# Tuning an antibody Fv against ClpS

The target is the ATP-dependent Clp protease adapter protein ClpS from unclassified Candidatus Pelagibacter.

Target sequence: MNNLLKLPKNIRKKKINAPKKIALYLLNDDFTSMDFVVKILIMYFNKHNHEAEKLMIKVHTYGKALCGIYSLDIGITKRNAVNKYSRDNSYPLKCISKKI

Starting Fv, numbered sequentially along each chain: VH: EVQLVESGGGLVKPGGSLRLSCAASGYSSSNSAIHWVRQAPGKGLEWIGYIHTDSGFPHYNEKFKTRFTISVDKAKNSAYLQMNSLRAEDTAVYYCTRAEYGKRAFDYWGQGTLVTVSS VL: DIQMTQSPSSLSASVGDRVTITCRASEDIYDGLAWYQQKPGKVPKLLIYDASKLQTGVPSRFSGTGSGTDYTLTISSLQPEDVATYFCQQYLMYPRTFGQGTKLEIK

Modelled complex:
């Protein structure tokens, strides 16, 4: 019954802390302004202006761009926050996630 | 009511040029886009590119980028497809299309204009 | 580029049959998929968007399912007016790409 309590801490820590990373992408659409995409990249993905403008251009030219890689819980929270903020500002901008 | 009307199709010899027009009415959003899609007779659909009507910023399928130019005239509520160095394989019906706000799928299609490239 | 492969290329079915058409993407498209109907001599018409959402004015006998790379259009009870070619389309990335089409006939 108490075999879980006898597991080595590194096995429990490794199992609990199994490294799951999640990649976040912004998707292009026909309605979200370029300025709003730059704003999202600065506010939610900690990009400075030059990098944010480069990524915005990638969203336009490729249809999506990688915005960052995060732990699973942080990444999901950030994805949901970006989507909510976009809707609150009447933009259909979509942030999606992909497990790595 | 959104309506899209293509015009400017016709017969052109290989190596020639042609400009297609897409007149839009009922187009309400300043942040929307017009897309060009073509369909060879009896064949499938092929996306050419789009232009934002607000910024005039175009984007192309790389297949067409060197020969085709998309532009917009906001005063006339019109988009254009300039086609240069035409080839027989460019023979198709050319559509302009649009997505309704909140969609990325095309829910508005014009009736198309036929381009025939033949010697 | 994301390739879209439809199956079958054509089919024949009877009025009242349940019809399924499949579309496979070469990579995950995250439900960024539409289905279009093109009747002979007509322009394409949007049926389903975001993989499963029914476009306004489209009969409820049409439905879309699937996720990841595999998507299905279903007509629950085929009607004579459903004779058409059906196309899937992805819009996750540019270039936007279409399946080659599935021609549906009544036998």
């Amino acid at each position: 019954m108490n075999n879980l309590l006898k597991l080595p801490k590194n096995i429990r820590k490794k199992k609990i802390n199994a490294p799951k990373k999640i990649a976040l992408y912004l998707l292009n659409d026909d309605f979200t302004s370029m300025d709003f995409v730059v704003k999202i990249l600065i506010m939610y993905f900690n990009k400075h202006n030059h990098e944010a403008e480069k990524l915005m251009i990638k969203v336009h030219t490729y249809g999506k761009a990688l915005c960052g890689i995060y732990s699973l819980d942080i990444g999901i929270t950030k994805r949901n926050a970006v989507n909510k903020y976009s809707r609150d500002n009447s933009y259909p901008l979509k942030c999606i996630s992909k497990k790595i | 009511e959104v309506q899209l009307v293509e015009s400017g199709g016709g017969l052109v010899k290989p190596g020639g040029s042609l400009r297609l027009s897409c007149a839009a009415s009922g187009y309400s959003s300043s942040n929307s886009a017009i897309h060009w899609v073509r369909q060879a007779p009896g064949k499938g659909l092929e996306w050419i590119g789009y232009i934002h009507t607000d910024s005039g910023f175009p984007h192309y399928n790389e297949k067409f980028k060197t020969r085709f130019t998309i532009s917009v005239d906001k005063a006339k509520n019109s988009a254009y497809l300039q086609m240069n160095s035409l080839r027989a394989e460019d023979t198709a019906v050319y559509y302009c299309t649009r997505a309704e706000y909140g969609k990325r799928a095309f829910d508005y299609w014009g009736q198309g204009t036929l381009v025939t490239v033949s010697s | 580029d994301i390739q879209m492969t439809q199956s079958p290329s054509s089919l024949s079915a009877s009025v009242g049959d349940r019809v399924t058409i499949t579309c496979r993407a070469s990579e995950d498209i995250y439900d960024g998929l539409a289905w279009y109907q093109q009747k002979p001599g007509k322009v394409p018409k949007l049926l389903i968007y975001d993989a499963s959402k029914l476009q306004t004015g489209v009969p409820s006998r049409f439905s879309g399912t699937g996720s990841g790379t595999d998507y299905t259009l279903t007509i629950s009870s085929l009607q004579p007016e459903d004779v058409a070619t059906y196309f899937c389309q992805q819009y996750l990335m540019y270039p936007r790409t279409f399946g080659q089409g599935t021609k549906l006939e009544i036998k």

All structures and binding outcomes here are computed predictions, not laboratory measurements.

## The loops around target Asn28 and Asp30

Heavy His35 hydrogen-bonds to target Asp30, while light Tyr94 hydrogen-bonds to target Asn28 and lies against Tyr62 and Gly63. Should I prioritize heavy H35T with light Y94V when choosing which binders to make?

Prediction: No, binding falls sharply from the starting design, which remains the parent. The mutant cannot be placed reliably on the target. Lost hydrogen bonds are a plausible cause, but neither mutation can be singled out.

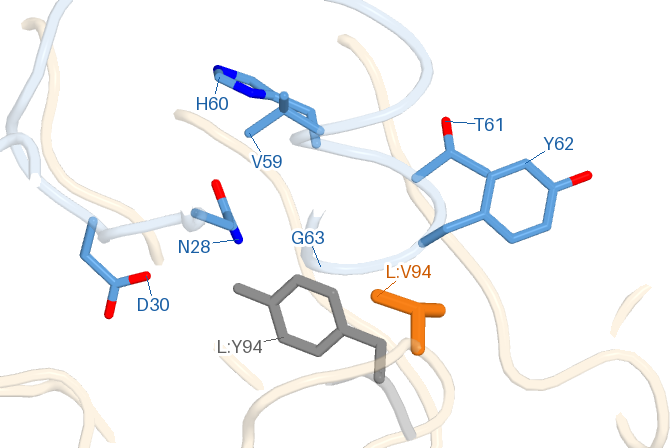
Light Y94V near target Asn28, Tyr62 and Gly63, with the old side chain gray, the new one orange and target residues blue. These views use one predicted model apiece and draw its polar contacts as dashes; some don't hold up in repeat predictions, and the text doesn't count them.

Light Tyr94 also pairs its backbone with that of target Tyr62. After light Y94R alone, does the binder attach better?

Prediction: No, it attaches less well. Arginine keeps the backbone pairing and bonds to the backbone of target His60, but gives up Asn28 and Gly63. Heavy His59 also loses its bond to target Thr61. A flat ring probably fits here better than a flexible, charged chain.

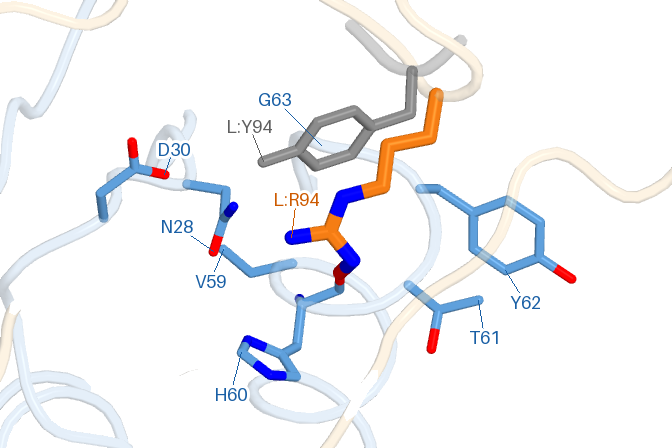
Light Y94R beside target Asn28, His60 and Tyr62.

Heavy His52 rests against target Asp30. Would heavy H52R disrupt binding?

Prediction: No, it enhances binding, and this mutant becomes the parent. Arginine still touches target Asp30 and adds a hydrogen bond to the backbone of Thr32. Its reach and positive charge likely suit this acidic loop.

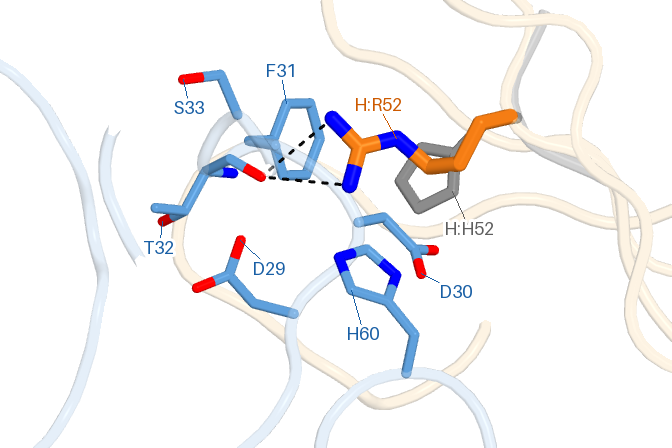
Heavy H52R beside target Asp29, Asp30 and Thr32.

## Around target Phe31 and the neighboring strands

Heavy Tyr101 contacts target Phe31 and Pro92 and bonds to the backbone of Ser90; light Tyr30 covers target Ile96 and Lys98. Is heavy Y101F with light Y30M worth prioritizing?

Prediction: No, binding falls. The antibody shifts, and heavy Phe101 only grazes target Phe31. Light Met30 keeps target Ile96 and gains a backbone hydrogen bond with Lys94, but leaves Lys98. Losing the heavy Tyr101 hydroxyl may release an anchor, though either mutation could be responsible.

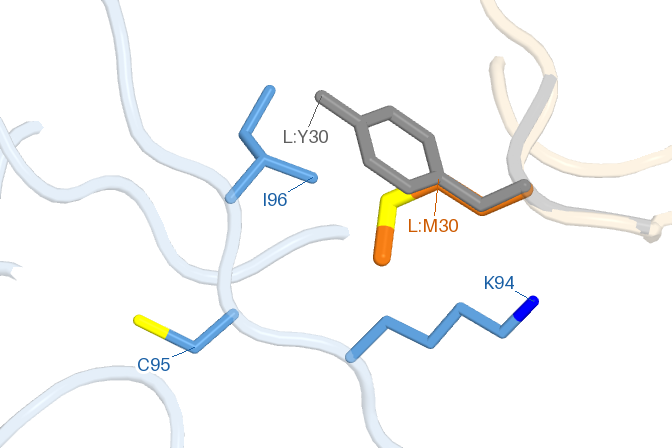
Light Y30M near target Lys94 and Ile96, with the parent laid onto the new pose.

Heavy Ala99 is only just in reach of target Asp30 and Phe31, and light Met93 leans on target Lys64. Does the binder attach better after heavy A99W with light M93I?

Prediction: No, it attaches far less well. Tryptophan presses against target Asp29, Asp30 and Phe31, while isoleucine merely brushes target Leu27. Light positions 92 and 93 lose target Lys64, and light Tyr94 loses its backbone pairing. Added bulk may pry the light chain away, or the branched isoleucine may distort its loop.

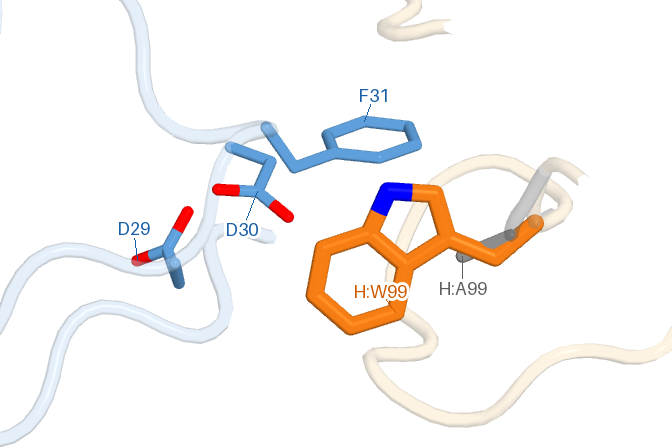
Heavy A99W against target Asp29, Asp30 and Phe31, with the parent laid onto the new pose.

Heavy Ala33 sits against target Asp30, which heavy Ala99 also skims. Would heavy A33I with heavy A99S disrupt binding?

Prediction: Yes, severely. No dependable bound arrangement emerges, so there are no new contacts to read. Isoleucine may be too large for the space beside target Asp30, but its effect cannot be separated from the serine's.

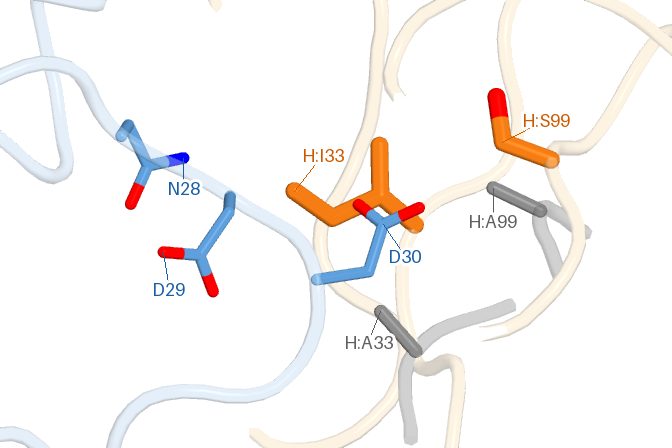
Heavy A33I and A99S near target Asn28, Asp29 and Asp30.

## The target's His60 region and its strands

Light Gly32 has no lasting target contact, while light Tyr94 bonds to target Asn28 and lies along His60 through Gly63. Should I prioritize light G32Q with light Y94F?

Prediction: Yes, binding rises, and both mutations enter the parent. Glutamine reaches target Leu27. Phenylalanine loses the bond to target Asn28 but retains the ring contacts and backbone pairing, suggesting that the hydroxyl is dispensable. Heavy Arg52 and Arg104 gain bonds to the backbones of target Asp29 and Asn28, respectively. Either mutation, or both, could supply the gain.

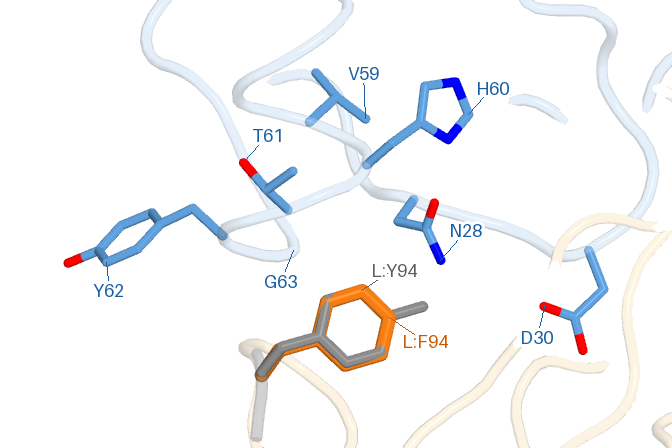
Light Y94F beside target Asn28 and His60 through Gly63.

Heavy His59 touches target Thr61 and bonds to its backbone; heavy Tyr101 holds target Phe31, Ser90 and Pro92. Does heavy H59Y with heavy Y101N make the binder attach better?

Prediction: No, it attaches much less well. The antibody moves, with heavy Tyr59 lying on target Gly63 and heavy Asn101 scarcely reaching target Phe31. Both positions lose their bonds to the target backbone. Together with the Y101F mutant, this suggests that heavy 101 needs tyrosine, although it is never changed alone.

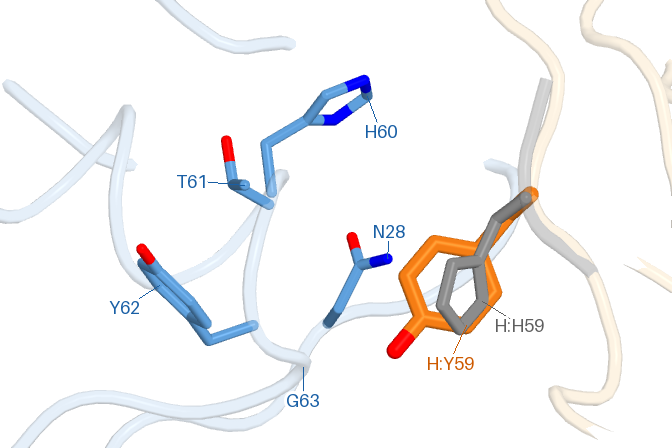
Heavy H59Y near target Thr61 and Gly63, with the parent laid onto the new pose.

Light Asp50 forms a salt bridge with target Lys94. Would light D50L disrupt binding?

Prediction: Yes, badly, and the mutant finds no reliable position on the target. Leucine cannot pair with a positive charge, so the missing salt bridge is the likely cause.

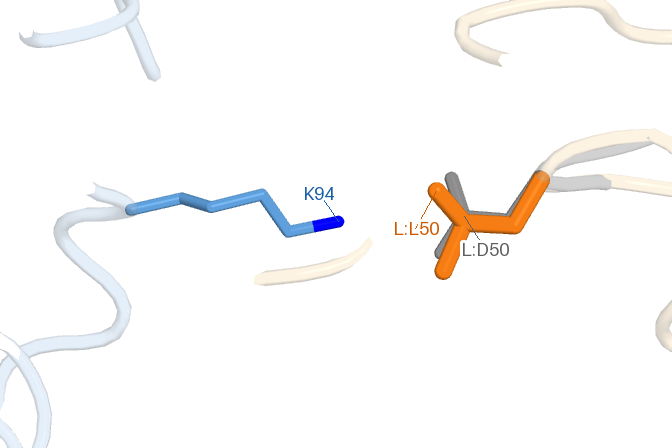
Light D50L near target Lys94, with the mutant laid onto the parent's pose.

## The heavy chain at target Asp30 and Phe31

Heavy Ala99 lightly brushes target Asp30 and Phe31, and heavy Glu100 just reaches the latter. Does heavy A99T with heavy E100A deserve priority?

Prediction: Yes, binding rises, making this the new parent. Threonine fits against target Asp30 and hydrogen-bonds to it, alanine stays marginal, and heavy Arg52 gains contact with target Met34. The small hydroxyl-bearing side chain probably suits the aspartate, and removing a negative charge near an acidic loop may also help.

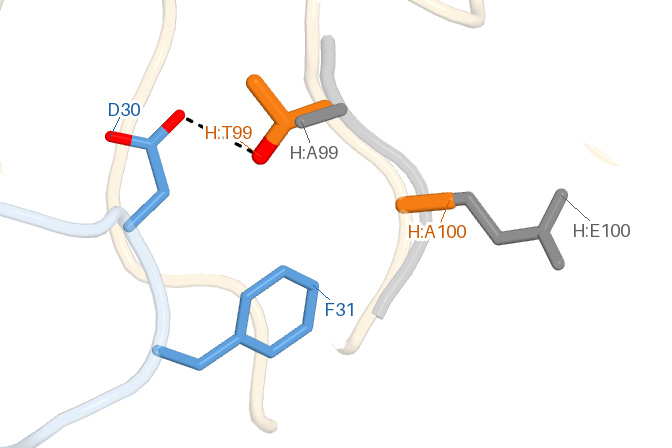
Heavy A99T and E100A beside target Asp30 and Phe31.

Heavy His35 bonds to target Asp30, and heavy Gly102 skims target Pro92. After heavy H35M with heavy G102K, does the binder attach better?

Prediction: No, it attaches far less well. Methionine hardly meets target Asp30, lysine only grazes target Phe31 and Pro92, and the light Asp50 salt bridge disappears. Both mutants lacking heavy His35 fare poorly, which points to its hydrogen bond, though each carries another mutation.

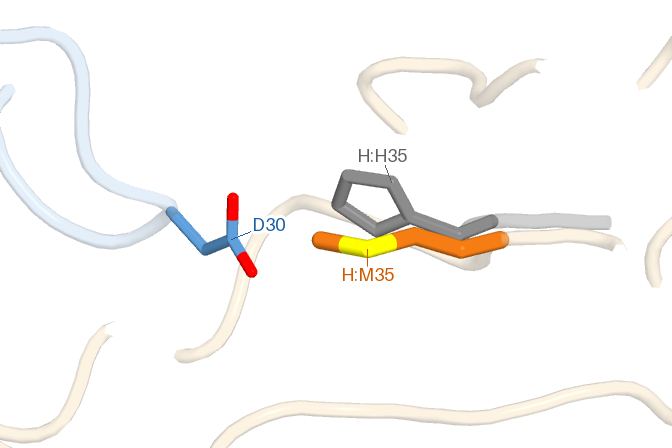
Heavy H35M beside target Asp30.

Heavy Asn31 rests on target Phe31, whereas light Leu33 makes no consistent target contact. Would heavy N31V with light L33F disrupt binding?

Prediction: No, binding looks undisturbed, and the parent is kept. Neither new side chain steadily touches the target, so the heavy Asn31 contact probably contributes little.

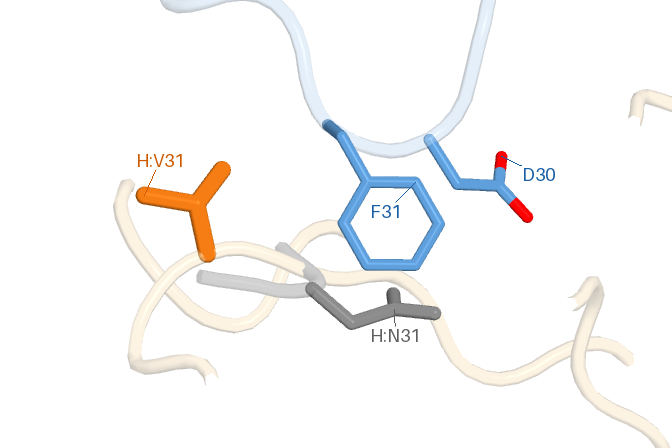
Heavy N31V near target Asp30 and Phe31.

## From target Asp30 across to Lys64

Heavy Thr99 bonds to target Asp30, and light Leu92 lies against target Lys64. Should I prioritize heavy T99F with light L92V?

Prediction: No, binding falls steeply. Phenylalanine contacts target Asp30 and Phe31 without the hydrogen bond, and heavy Ser32 loses its backbone pairing with that aspartate. The shorter valine only brushes target Leu27, Gly63 and Lys64. As with tryptophan, a large ring at heavy 99 may crowd the site, and looser light-chain packing may add to the cost.

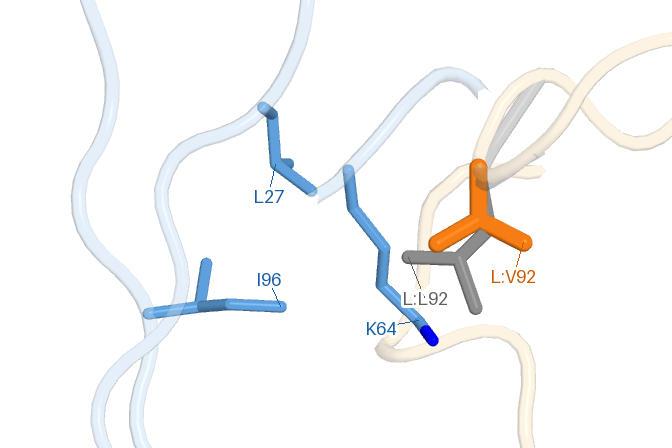
Light L92V near target Leu27, Lys64 and Ile96.

Heavy Phe57 covers target Met34 and Thr61, and heavy His59 bonds to that threonine's backbone. Does the binder attach better with heavy F57V and heavy H59N?

Prediction: No, about as before, so the parent stays. Valine touches target His60, and asparagine bonds to the backbones of target His60 and Thr61. These bonds may offset the lost aromatic packing.

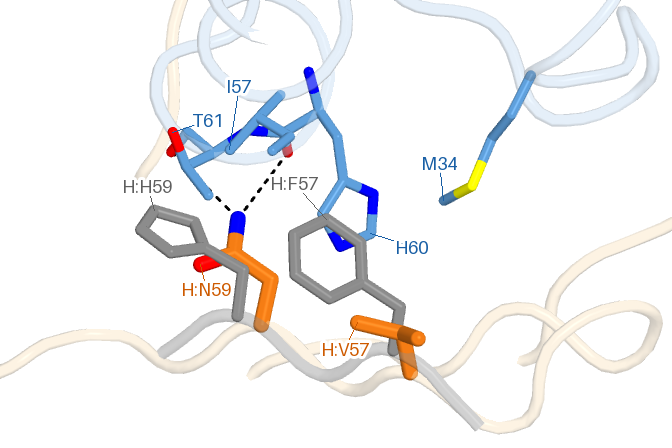
Heavy F57V and H59N near target Met34, His60 and Thr61.

Heavy Arg52 bonds to the backbones of target Asp29 and Thr32, while light Phe94 spans target Asn28 and His60 through Gly63. Would heavy R52S with light F94S disrupt binding?

Prediction: Yes, binding weakens. Heavy Ser52 has no stable target contact, and light Ser94 keeps only target Tyr62, including the backbone pairing. Both serines seem too short to replace the larger side chains.

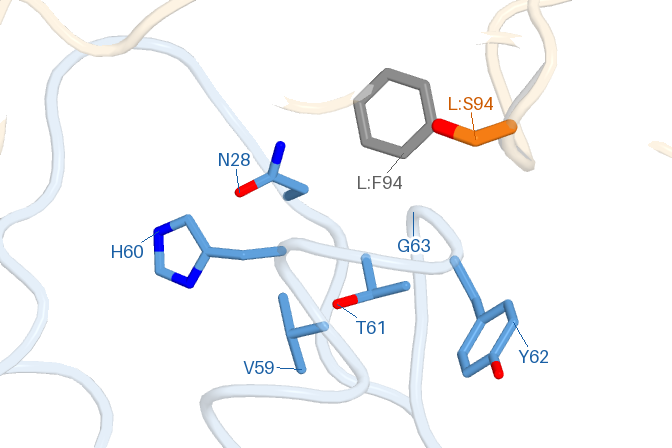
Light F94S beside target Asn28, His60 and Tyr62.

## What this target wants from a binder

The best design carries heavy H52R, A99T and E100A with light G32Q and Y94F. It is predicted to bind far better than the starting Fv, with a confidently modelled interface.

Final Fv: VH: EVQLVESGGGLVKPGGSLRLSCAASGYSSSNSAIHWVRQAPGKGLEWIGYIRTDSGFPHYNEKFKTRFTISVDKAKNSAYLQMNSLRAEDTAVYYCTRTAYGKRAFDYWGQGTLVTVSS VL: DIQMTQSPSSLSASVGDRVTITCRASEDIYDQLAWYQQKPGKVPKLLIYDASKLQTGVPSRFSGTGSGTDYTLTISSLQPEDVATYFCQQYLMFPRTFGQGTKLEIK

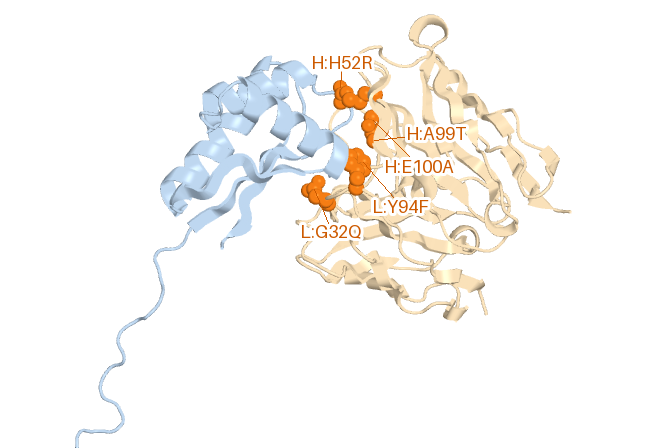
The final complex, with the target pale blue, the binder pale orange and side chains that differ from the start as orange spheres.

The predictions favor hydrogen-bond donors around the target's acidic Asp29 and Asp30: histidine at heavy 35, a long, positive arginine at heavy 52 and a compact threonine at heavy 99, with small alanines at heavy 33 and 100. They also favor aspartate at light 50, opposite target Lys94.

Elsewhere they prefer an aromatic ring at light 94, tyrosine at heavy 101 and a side chain at heavy 59 that can bond to the target backbone. Light Tyr30, Gln32, Leu92 and Met93 provide packing along the target's strands. Heavy 31 and 57 appear more tolerant.

The predictions argue against large rings at heavy 99, added bulk at heavy 33, nonaromatic residues at light 94 and removing the polar partners of target Asp30 or Lys94. Only heavy H52R, light Y94R and light D50L are examined alone, so the other preferences rest on paired mutations and are less certain.